# A DUF2325 Domain Protein and an Antibody Fv: Questions on the Interface

The target is a DUF2325 domain-containing protein from Flexistipes.

Target sequence: MNVYILGGLKRLEKEYKKVGRKHGCKTRVLNTHCTNCNKCLKDSDAVIFMVDNASHKMVQSAKQTCKKNNIPMIFTDKASVNSLDSLISCMASRKNNPAACSI

Starting antibody Fv, heavy chain (HC) and light chain (LC), each numbered sequentially from its first residue: VH: EVKLEESGGGLVQPGRSMKLSCVASGFTFSDVSMNWVRQSPEKGLEWIAQIDREFDSHETYYSDSVKGRFTISRDDSKSSVYLQMKNLRSEDMGIYYCTWTENNALNWGQGTSVTVSS VL: DVVMTQTPLSLPVSLGDQASISCRSSQSLDVFGRYNGLHWYLQKPGQSPKLLIHRASNRASGVPDRFSGSGSGTDFTLKISRVEAEDLGVYFCSQSKDDSPTFGGGTKLELK

Computed backbone of the complex, before any changes:
Amino acid sequence: MNVYILGGLKRLEKEYKKVGRKHGCKTRVLNTHCTNCNKCLKDSDAVIFMVDNASHKMVQSAKQTCKKNNIPMIFTDKASVNSLDSLISCMASRKNNPAACSI
Amino acid sequence: EVKLEESGGGLVQPGRSMKLSCVASGFTFSDVSMNWVRQSPEKGLEWIAQIDREFDSHETYYSDSVKGRFTISRDDSKSSVYLQMKNLRSEDMGIYYCTWTENNALNWGQGTSVTVSS
Amino acid sequence: DVVMTQTPLSLPVSLGDQASISCRSSQSLDVFGRYNGLHWYLQKPGQSPKLLIHRASNRASGVPDRFSGSGSGTDFTLKISRVEAEDLGVYFCSQSKDDSPTFGGGTKLELK
């Protein structure tokens, strides 16, 4: 199960990955420019947007890829490890609507 | 045309080491995750190891049956993936397939045979 | 680990028959409302496995439309509407939901 985090804090990347593994997820942080974000995201199971830390251009490009490929999009204004933990737990409990876990 | 060509299999004694290689062509190798899967009459198809694409930092994953004995690696400049197998046992015998991940599923090579015999 | 159980183990058919192969997982394969981790492969005699269906119901490139996949939760089905000689071989289902992918034991599709 592959979950991408857009706009996370680089200093927390190891902690984000630990939280992901706790929930059986491969969490991957997209902190830098991806020349072809469509190729990077198209096989994702979900994308979490930490909107306060993400560039507007990167967010819009990722949103279009998610819409095209029917990938669930979860938005949050938080970037803490504890908020990510709660967010993934919520997503796992909401089978057909993980986007409802947006904060 | 997509091709995966495994090599390095053969006969090996128990407790010895062997290194498998796989050369890929026909797709952008650095964009995909690579795996090794083995097939034996006793256990059927069994996933062994995965190494992630460059974008995902080449993270590695192993089945519990081989963890600590096998090492997966890749060289994107040579479009190659490797499996270093140490301390081989009779239960490691089988056909080893190189695979690449697309749409969460596997695309398979032709396989290389590993025989572990005294 | 997720155990994948296939039935039947052997499926004798005549050419032109419908065929149905079942795959059951020990845990739900639901991933955020989708089944992106359920796949089907065909291994013809003397060959390596080839992808038929990915993500439960999507045919791989070059796979005829007589093949279809369906199912949800823990129960999945591969159907062949009209069996042809090139369809003979062993069919495998697999899961890639978690970090340890697993495969079914196989279903041999063979002539009566």

Nobody has made or assayed any of the antibodies described here; the structures are modelled, and every effect on binding is a prediction.

## CDR-H2, CDR-L1 and CDR-L3

Q: The starting design is the first template. What happens when HC F55L in CDR-H2 is combined with LC F32I and R34L in CDR-L1?

A: The mutant ranks far worse, and the template stays. In the template, HC F55 lies against target L30, C34 and C40, LC F32 covers M1, D45, A46, M91 and P98, and LC R34 hydrogen-bonds to the backbone of D45 and N70. The mutant's interface is not modelled reliably, so its new contacts can't be read. Leucine at LC 34 cannot hydrogen-bond through its side chain, which may be part of the cost.

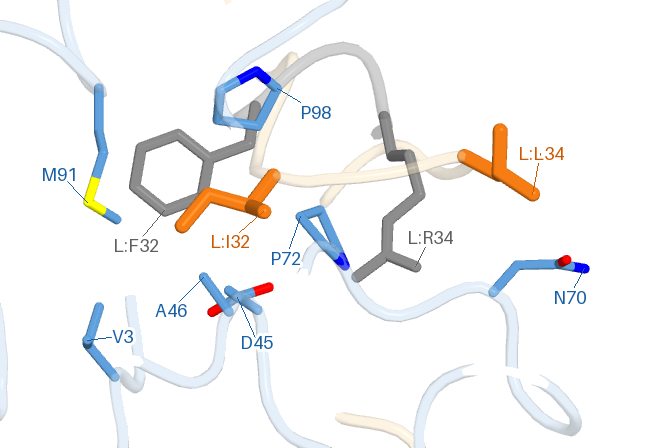
LC F32I and R34L laid onto the template's pose, near target D45, N70, P72 and M91, with the old side chains gray, the new ones orange and the target's residues blue. These views use one predicted model apiece and draw its polar contacts as dashes; a bond that most other predictions lack is treated as absent in the text.

Q: What does LC D98F, a single substitution in CDR-L3, do?

A: It is predicted to improve binding, so F98 joins the template. D98 has no lasting contact with the target; F98 lightly touches target M1 and G24. Nearby, LC R34 now rests on P72, LC Y35 hydrogen-bonds to D45, and LC K97 lies against M1. A plausible reason is that a large aromatic ring offers more contact surface here than a small acid.

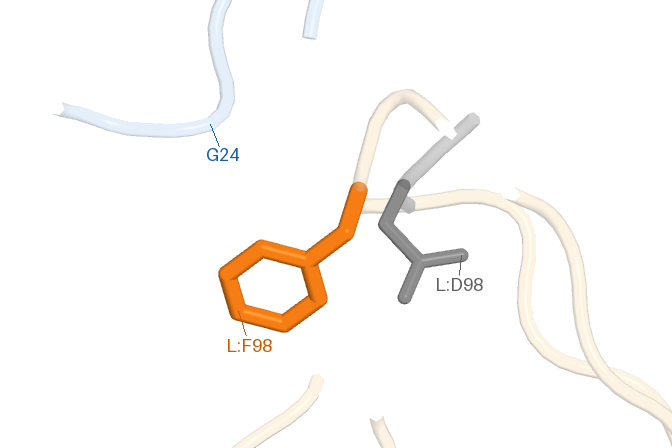
LC D98F beside target G24.

Q: How does the template respond to HC R53L in CDR-H2 together with LC D30L and G33N in CDR-L1?

A: This triple mutant is a far poorer predicted binder and is set aside. HC R53 hydrogen-bonds to target Y4 and to the backbone of C40, whereas L53 has no steady contact. LC L30 trades a light touch on K95 for one on R94, and LC N33 swaps a backbone pairing with K95 for a hydrogen bond to the backbone of R94. Leucine's inability to replace arginine's hydrogen bonds probably hurts, but the three changes are not separated.

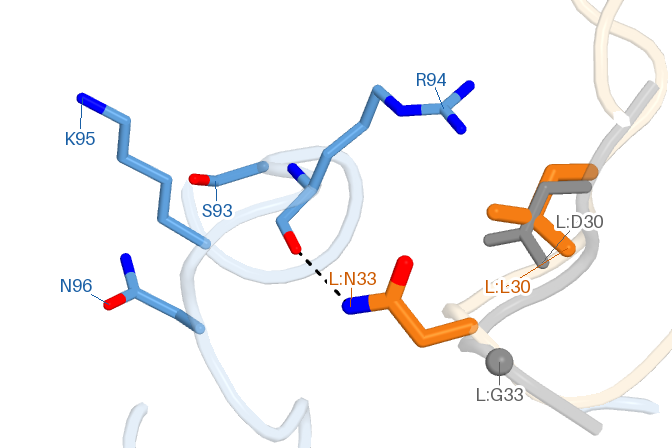
LC D30L and G33N near target S93, R94, K95 and N96.

Q: What follows from HC D52T and F55G in CDR-H2, made with LC D99K in CDR-L3?

A: Predicted binding is severely impaired, and the template is kept. There, HC D52 forms a salt bridge with target R28, HC F55 lies against Y4, L30 and C40, and LC D99 forms a salt bridge with R21 and rests on K26. No trustworthy pose emerges for the mutant. One likely problem is that K99 places a positive charge beside the basic R21 and K26.

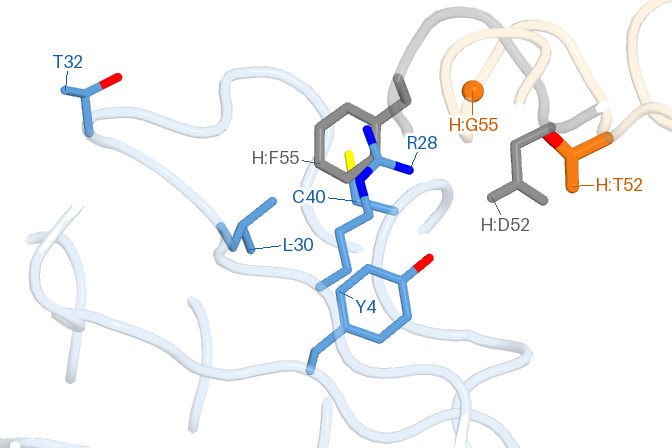
HC D52T and F55G near target Y4, R28, L30 and C40.

Q: LC F32S and R34W in CDR-L1 are joined by F98V in CDR-L3. How does this mutant rank?

A: Far worse than the template, which remains in place. F32 spreads over target M1, D45, A46, M91 and P98; R34 hydrogen-bonds to the backbone of D45 and N70 and rests on P72; F98 lightly touches M1 and G24. The mutant's own contacts are too uncertain to interpret. Serine is probably too small and polar to fill the place of F32, though its share of the loss is unknown.

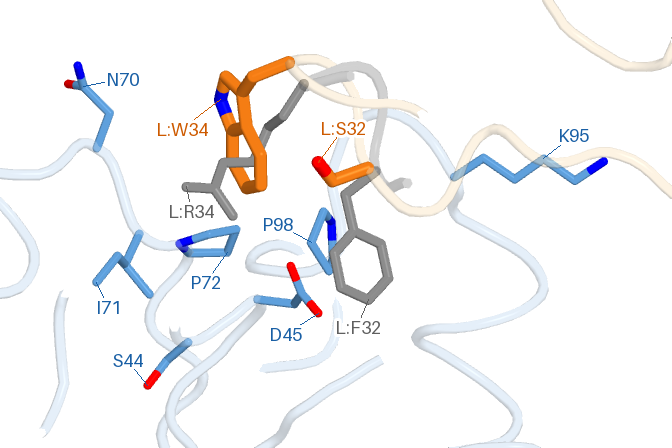
LC F32S and R34W laid onto the template's pose, near target D45, N70, P72 and P98.

Q: What if HC Q50S and D56N in CDR-H2 are paired with LC F32G in CDR-L1?

A: The result is again a far poorer predicted binder, and nothing carries forward. The template's HC Q50 hydrogen-bonds to target K26, HC D56 hydrogen-bonds to Y4 and forms a salt bridge with R28, and LC F32 covers the M1, D45 and M91 area. The model can't place the mutant dependably. Neutral asparagine cannot keep the salt bridge to R28, a probable contributor among three.

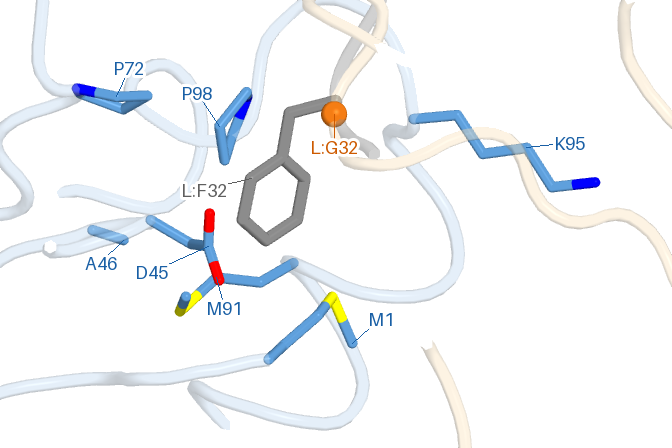
LC F32G laid onto the template's pose, near target M1, D45, A46 and M91.

## CDR-H3, CDR-L3 and CDR-H1

Q: HC N104H in CDR-H3 and LC D99F in CDR-L3 are introduced together. What is the effect?

A: The pair is predicted to improve binding, and both substitutions enter the template. HC H104 gains a light touch on target D45, where N104 has no lasting contact. LC F99 gives up the salt bridge with R21 but lies against R21 and K26, and its backbone pairs with that of G24. HC D52 also gains a salt bridge with K26. The aromatic ring's broad surface may outweigh the lost charge pair, but the two changes are not tested apart.

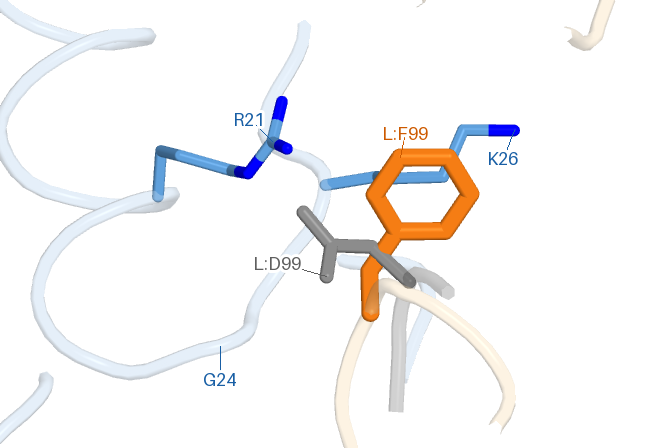
LC D99F near target R21, G24 and K26.

Q: Does HC S33T, alone in CDR-H1, matter?

A: Hardly: it ranks level with the template, which is left unchanged. S33 only grazes target K26, and T33 has no steady contact. With so little contact to lose, a neutral result is unsurprising.

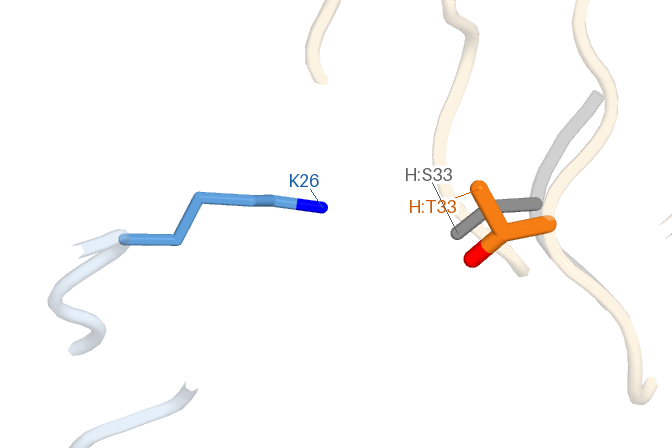
HC S33T beside target K26.

Q: HC S33D in CDR-H1 now comes with LC K97W in CDR-L3. What is the outcome?

A: The mutant ranks far worse and is dropped. Yet D33 forms a new salt bridge with target K26, while W97 keeps the backbone pairing with M1 and adds contact with D45. LC F32 even gains a backbone pairing with K95. These contacts don't explain the loss, and the two substitutions can't be told apart.

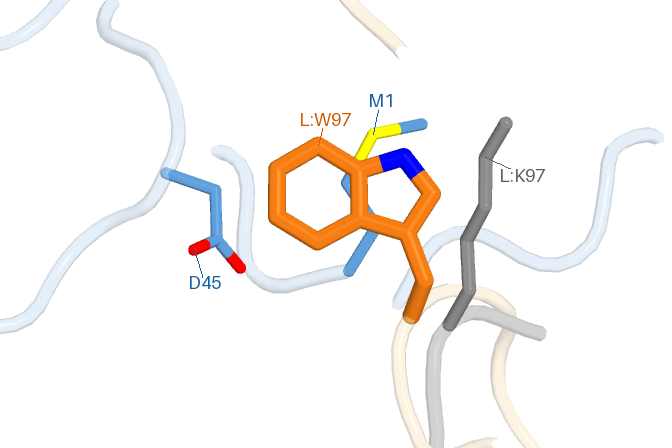
LC K97W near target M1 and D45.

## CDR-L1 and its neighbours

Q: What does LC F32E do on its own?

A: It is predicted to impair binding, so F32 stays. The phenylalanine lies against target M1, D45, P72, M91 and P98; the glutamate makes only slight contact with M1, D45, M91 and N96. HC D31 and R53 gain contacts with K39 and C40, but these don't compensate. A charged side chain is likely a poor replacement for an aromatic ring in this largely nonpolar setting.

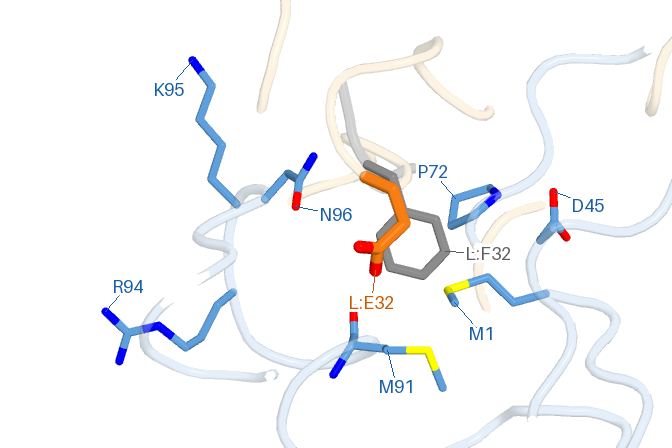
LC F32E near target M1, D45, P72 and M91.

Q: How does combining HC F55M in CDR-H2, LC V31Y in CDR-L1 and LC K97T in CDR-L3 turn out?

A: It is a far poorer predicted binder, and the template holds. HC F55 touches target Y4, L30, C34 and C40; M55 keeps C40 and adds K39. LC Y31 stays on M1 but leaves D45, and LC T97 loses the backbone pairing with M1. A new salt bridge from HC R53 to D43 doesn't rescue the mutant. Losing the aromatic ring at HC 55 may contribute, but the blame can't be divided.

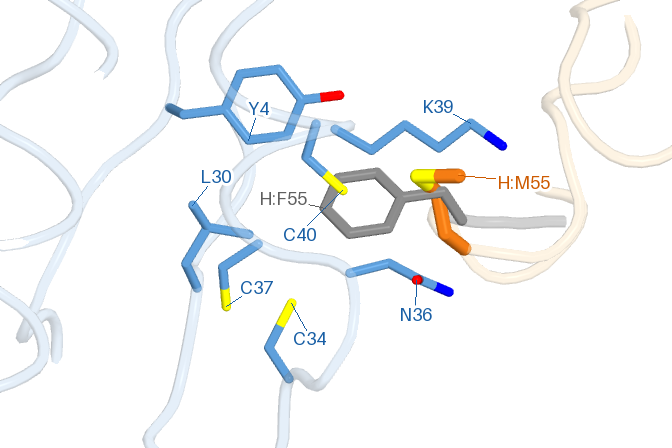
HC F55M near target Y4, L30, C34, K39 and C40.

Q: What of LC V31L and Y35S, both in CDR-L1?

A: Together they rank worse, and neither is kept. L31 retains target M1 and D45 and adds M91, but S35 loses Y35's hydrogen bond and contact with D45. LC F32 also pulls away from M1 and D45, and LC G33 loses its backbone pairing with K95. Serine is probably too small to make up for tyrosine's contact, though the pair is never split.

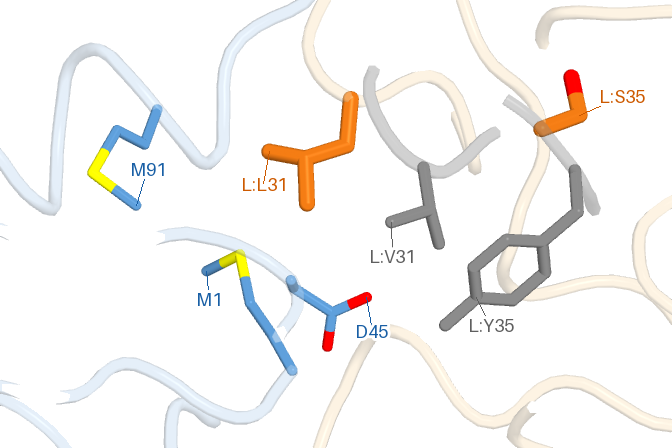
LC V31L and Y35S near target M1, D45 and M91.

Q: HC T28D in CDR-H1 is combined with LC Y35H in CDR-L1 and P101H in CDR-L3. Does the mutant beat the template?

A: Yes, it ranks better, and all three substitutions are carried forward. HC D28 lightly touches target K39, and HC D31 now bonds with K42 through both a salt bridge and its backbone. LC H35 keeps only a light touch on D45, and LC H101 has no steady contact. Extra negative charge near the basic K39 and K42 is a reasonable explanation, though not an isolated one.

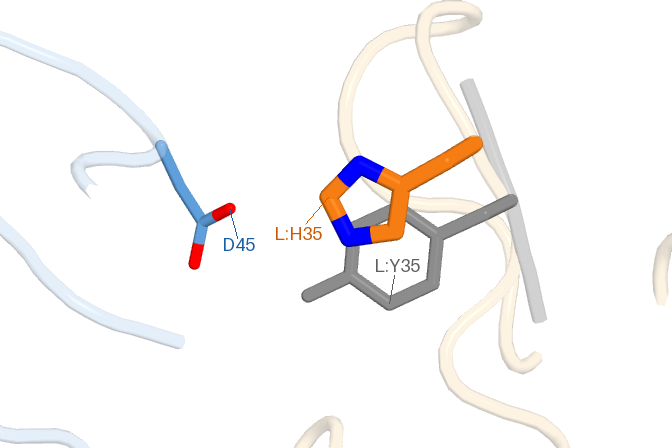
LC Y35H beside target D45.

## CDR-L3 beside G24 and C25

Q: HC H104N in CDR-H3 is made with LC F98E and F99D in CDR-L3. What is predicted?

A: Binding is predicted to be greatly impaired, and the template stands. HC H104 rests on target D43, while N104 only grazes N2 and D45. LC F98 lies against G24 and C25, but E98 merely brushes G24. LC D99 keeps K26 and loses R21, G24 and C25. Small or charged side chains probably cover this patch less well than two aromatic rings, but the shares are unknown.

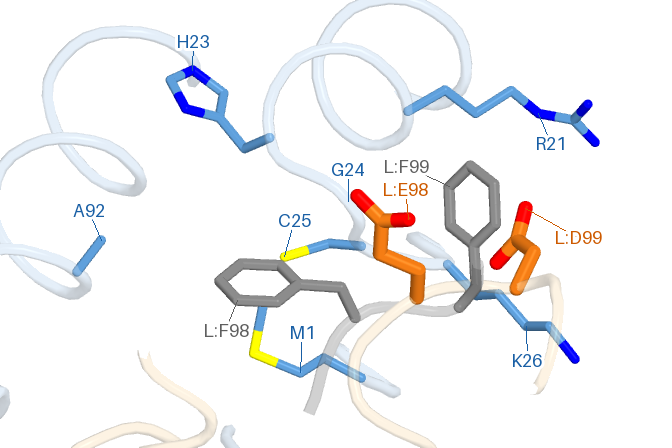
LC F98E and F99D near target R21, G24, C25 and K26.

Q: What does LC F98G reveal by itself?

A: This lone substitution ranks far worse and is rejected. Contact with target G24 and C25 shrinks to a light touch on M1 and G24, and neighbouring LC F99 loses its backbone pairing with G24. Glycine has no side chain with which to cover this surface, the likeliest reason for the drop.

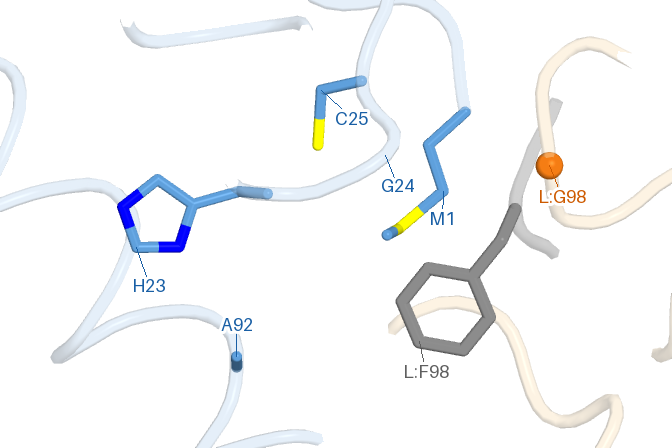
LC F98G near target M1, G24, C25 and A92.

Q: Finally, how do LC V31T and R34Q in CDR-L1 fare alongside F99Y in CDR-L3?

A: The mutant is a better predicted binder and becomes the template. T31 touches target M1 as well as D45. Q34 keeps a hydrogen bond to the backbone of N70 and its place on P72, giving up N69. Y99 holds its backbone pairing with G24 and its contact with C25 and K26. Tyrosine probably works because it remains aromatic, but no single change can claim the gain.

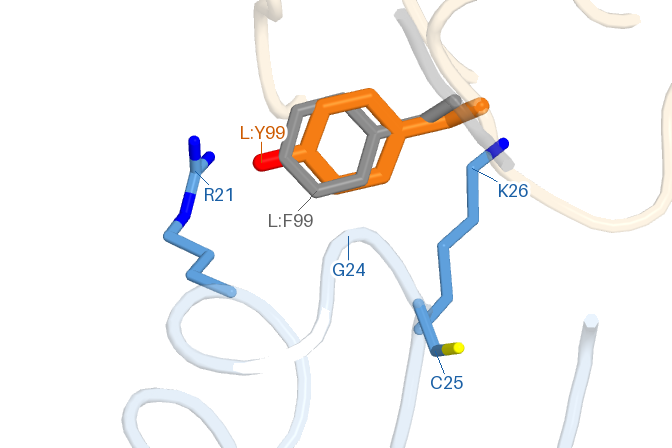
LC F99Y near target R21, G24, C25 and K26.

## The assembled interface

This last mutant is the overall best, and it ranks far better than the starting design. It carries HC T28D and N104H, and LC V31T, R34Q, Y35H, D98F, D99Y and P101H.

Best design, HC and LC: VH: EVKLEESGGGLVQPGRSMKLSCVASGFDFSDVSMNWVRQSPEKGLEWIAQIDREFDSHETYYSDSVKGRFTISRDDSKSSVYLQMKNLRSEDMGIYYCTWTENHALNWGQGTSVTVSS VL: DVVMTQTPLSLPVSLGDQASISCRSSQSLDTFGQHNGLHWYLQKPGQSPKLLIHRASNRASGVPDRFSGSGSGTDFTLKISRVEAEDLGVYFCSQSKFYSHTFGGGTKLELK

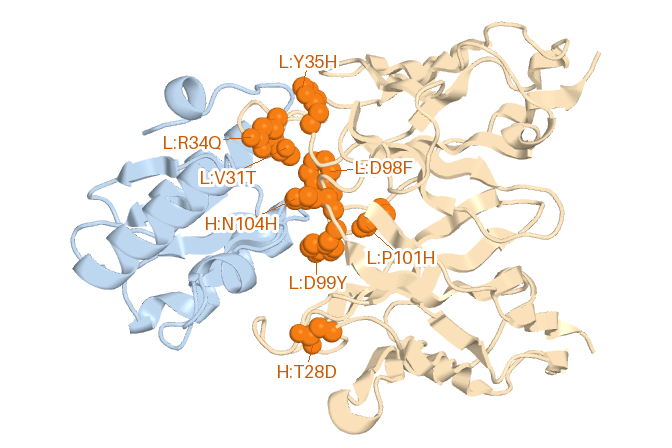
The whole final complex, with the target pale blue, the binder pale orange and the side chains that differ from the start shown as orange spheres.

## What this target wants from a binder

The predictions favor aromatic side chains at LC 32 and LC 98. Single substitutions support both: F32E ranks worse, D98F better and F98G far worse. LC 99 also appears to favor an aromatic ring against G24, C25 and K26, although its changes always come with others.

The heavy chain faces a basic surface. Acids at HC 28, 31, 52, 56 and 59 pair with K17, R21, K26, R28, K39 and K42 in the best design. HC R53 supplies hydrogen bonds to Y4 and nearby backbone, and HC F55 covers L30, C34 and C40. Replacements at 52, 53, 55 and 56 all sit in mutants that rank far worse, so keeping these residues is prudent, if not proven one by one.

LC 34 seems to need a side chain that can hydrogen-bond to the backbone of N70: glutamine appears in an improved mutant, leucine and tryptophan in failed ones. LC K97 is best left alone, with the same caution. HC 33 tolerates threonine.

What to avoid, then, is shrinking or charging LC 32 or 98, and placing lysine at LC 99 near R21 and K26. Nor should a new salt bridge be trusted alone: the mutant with HC S33D gains one and still ranks far worse.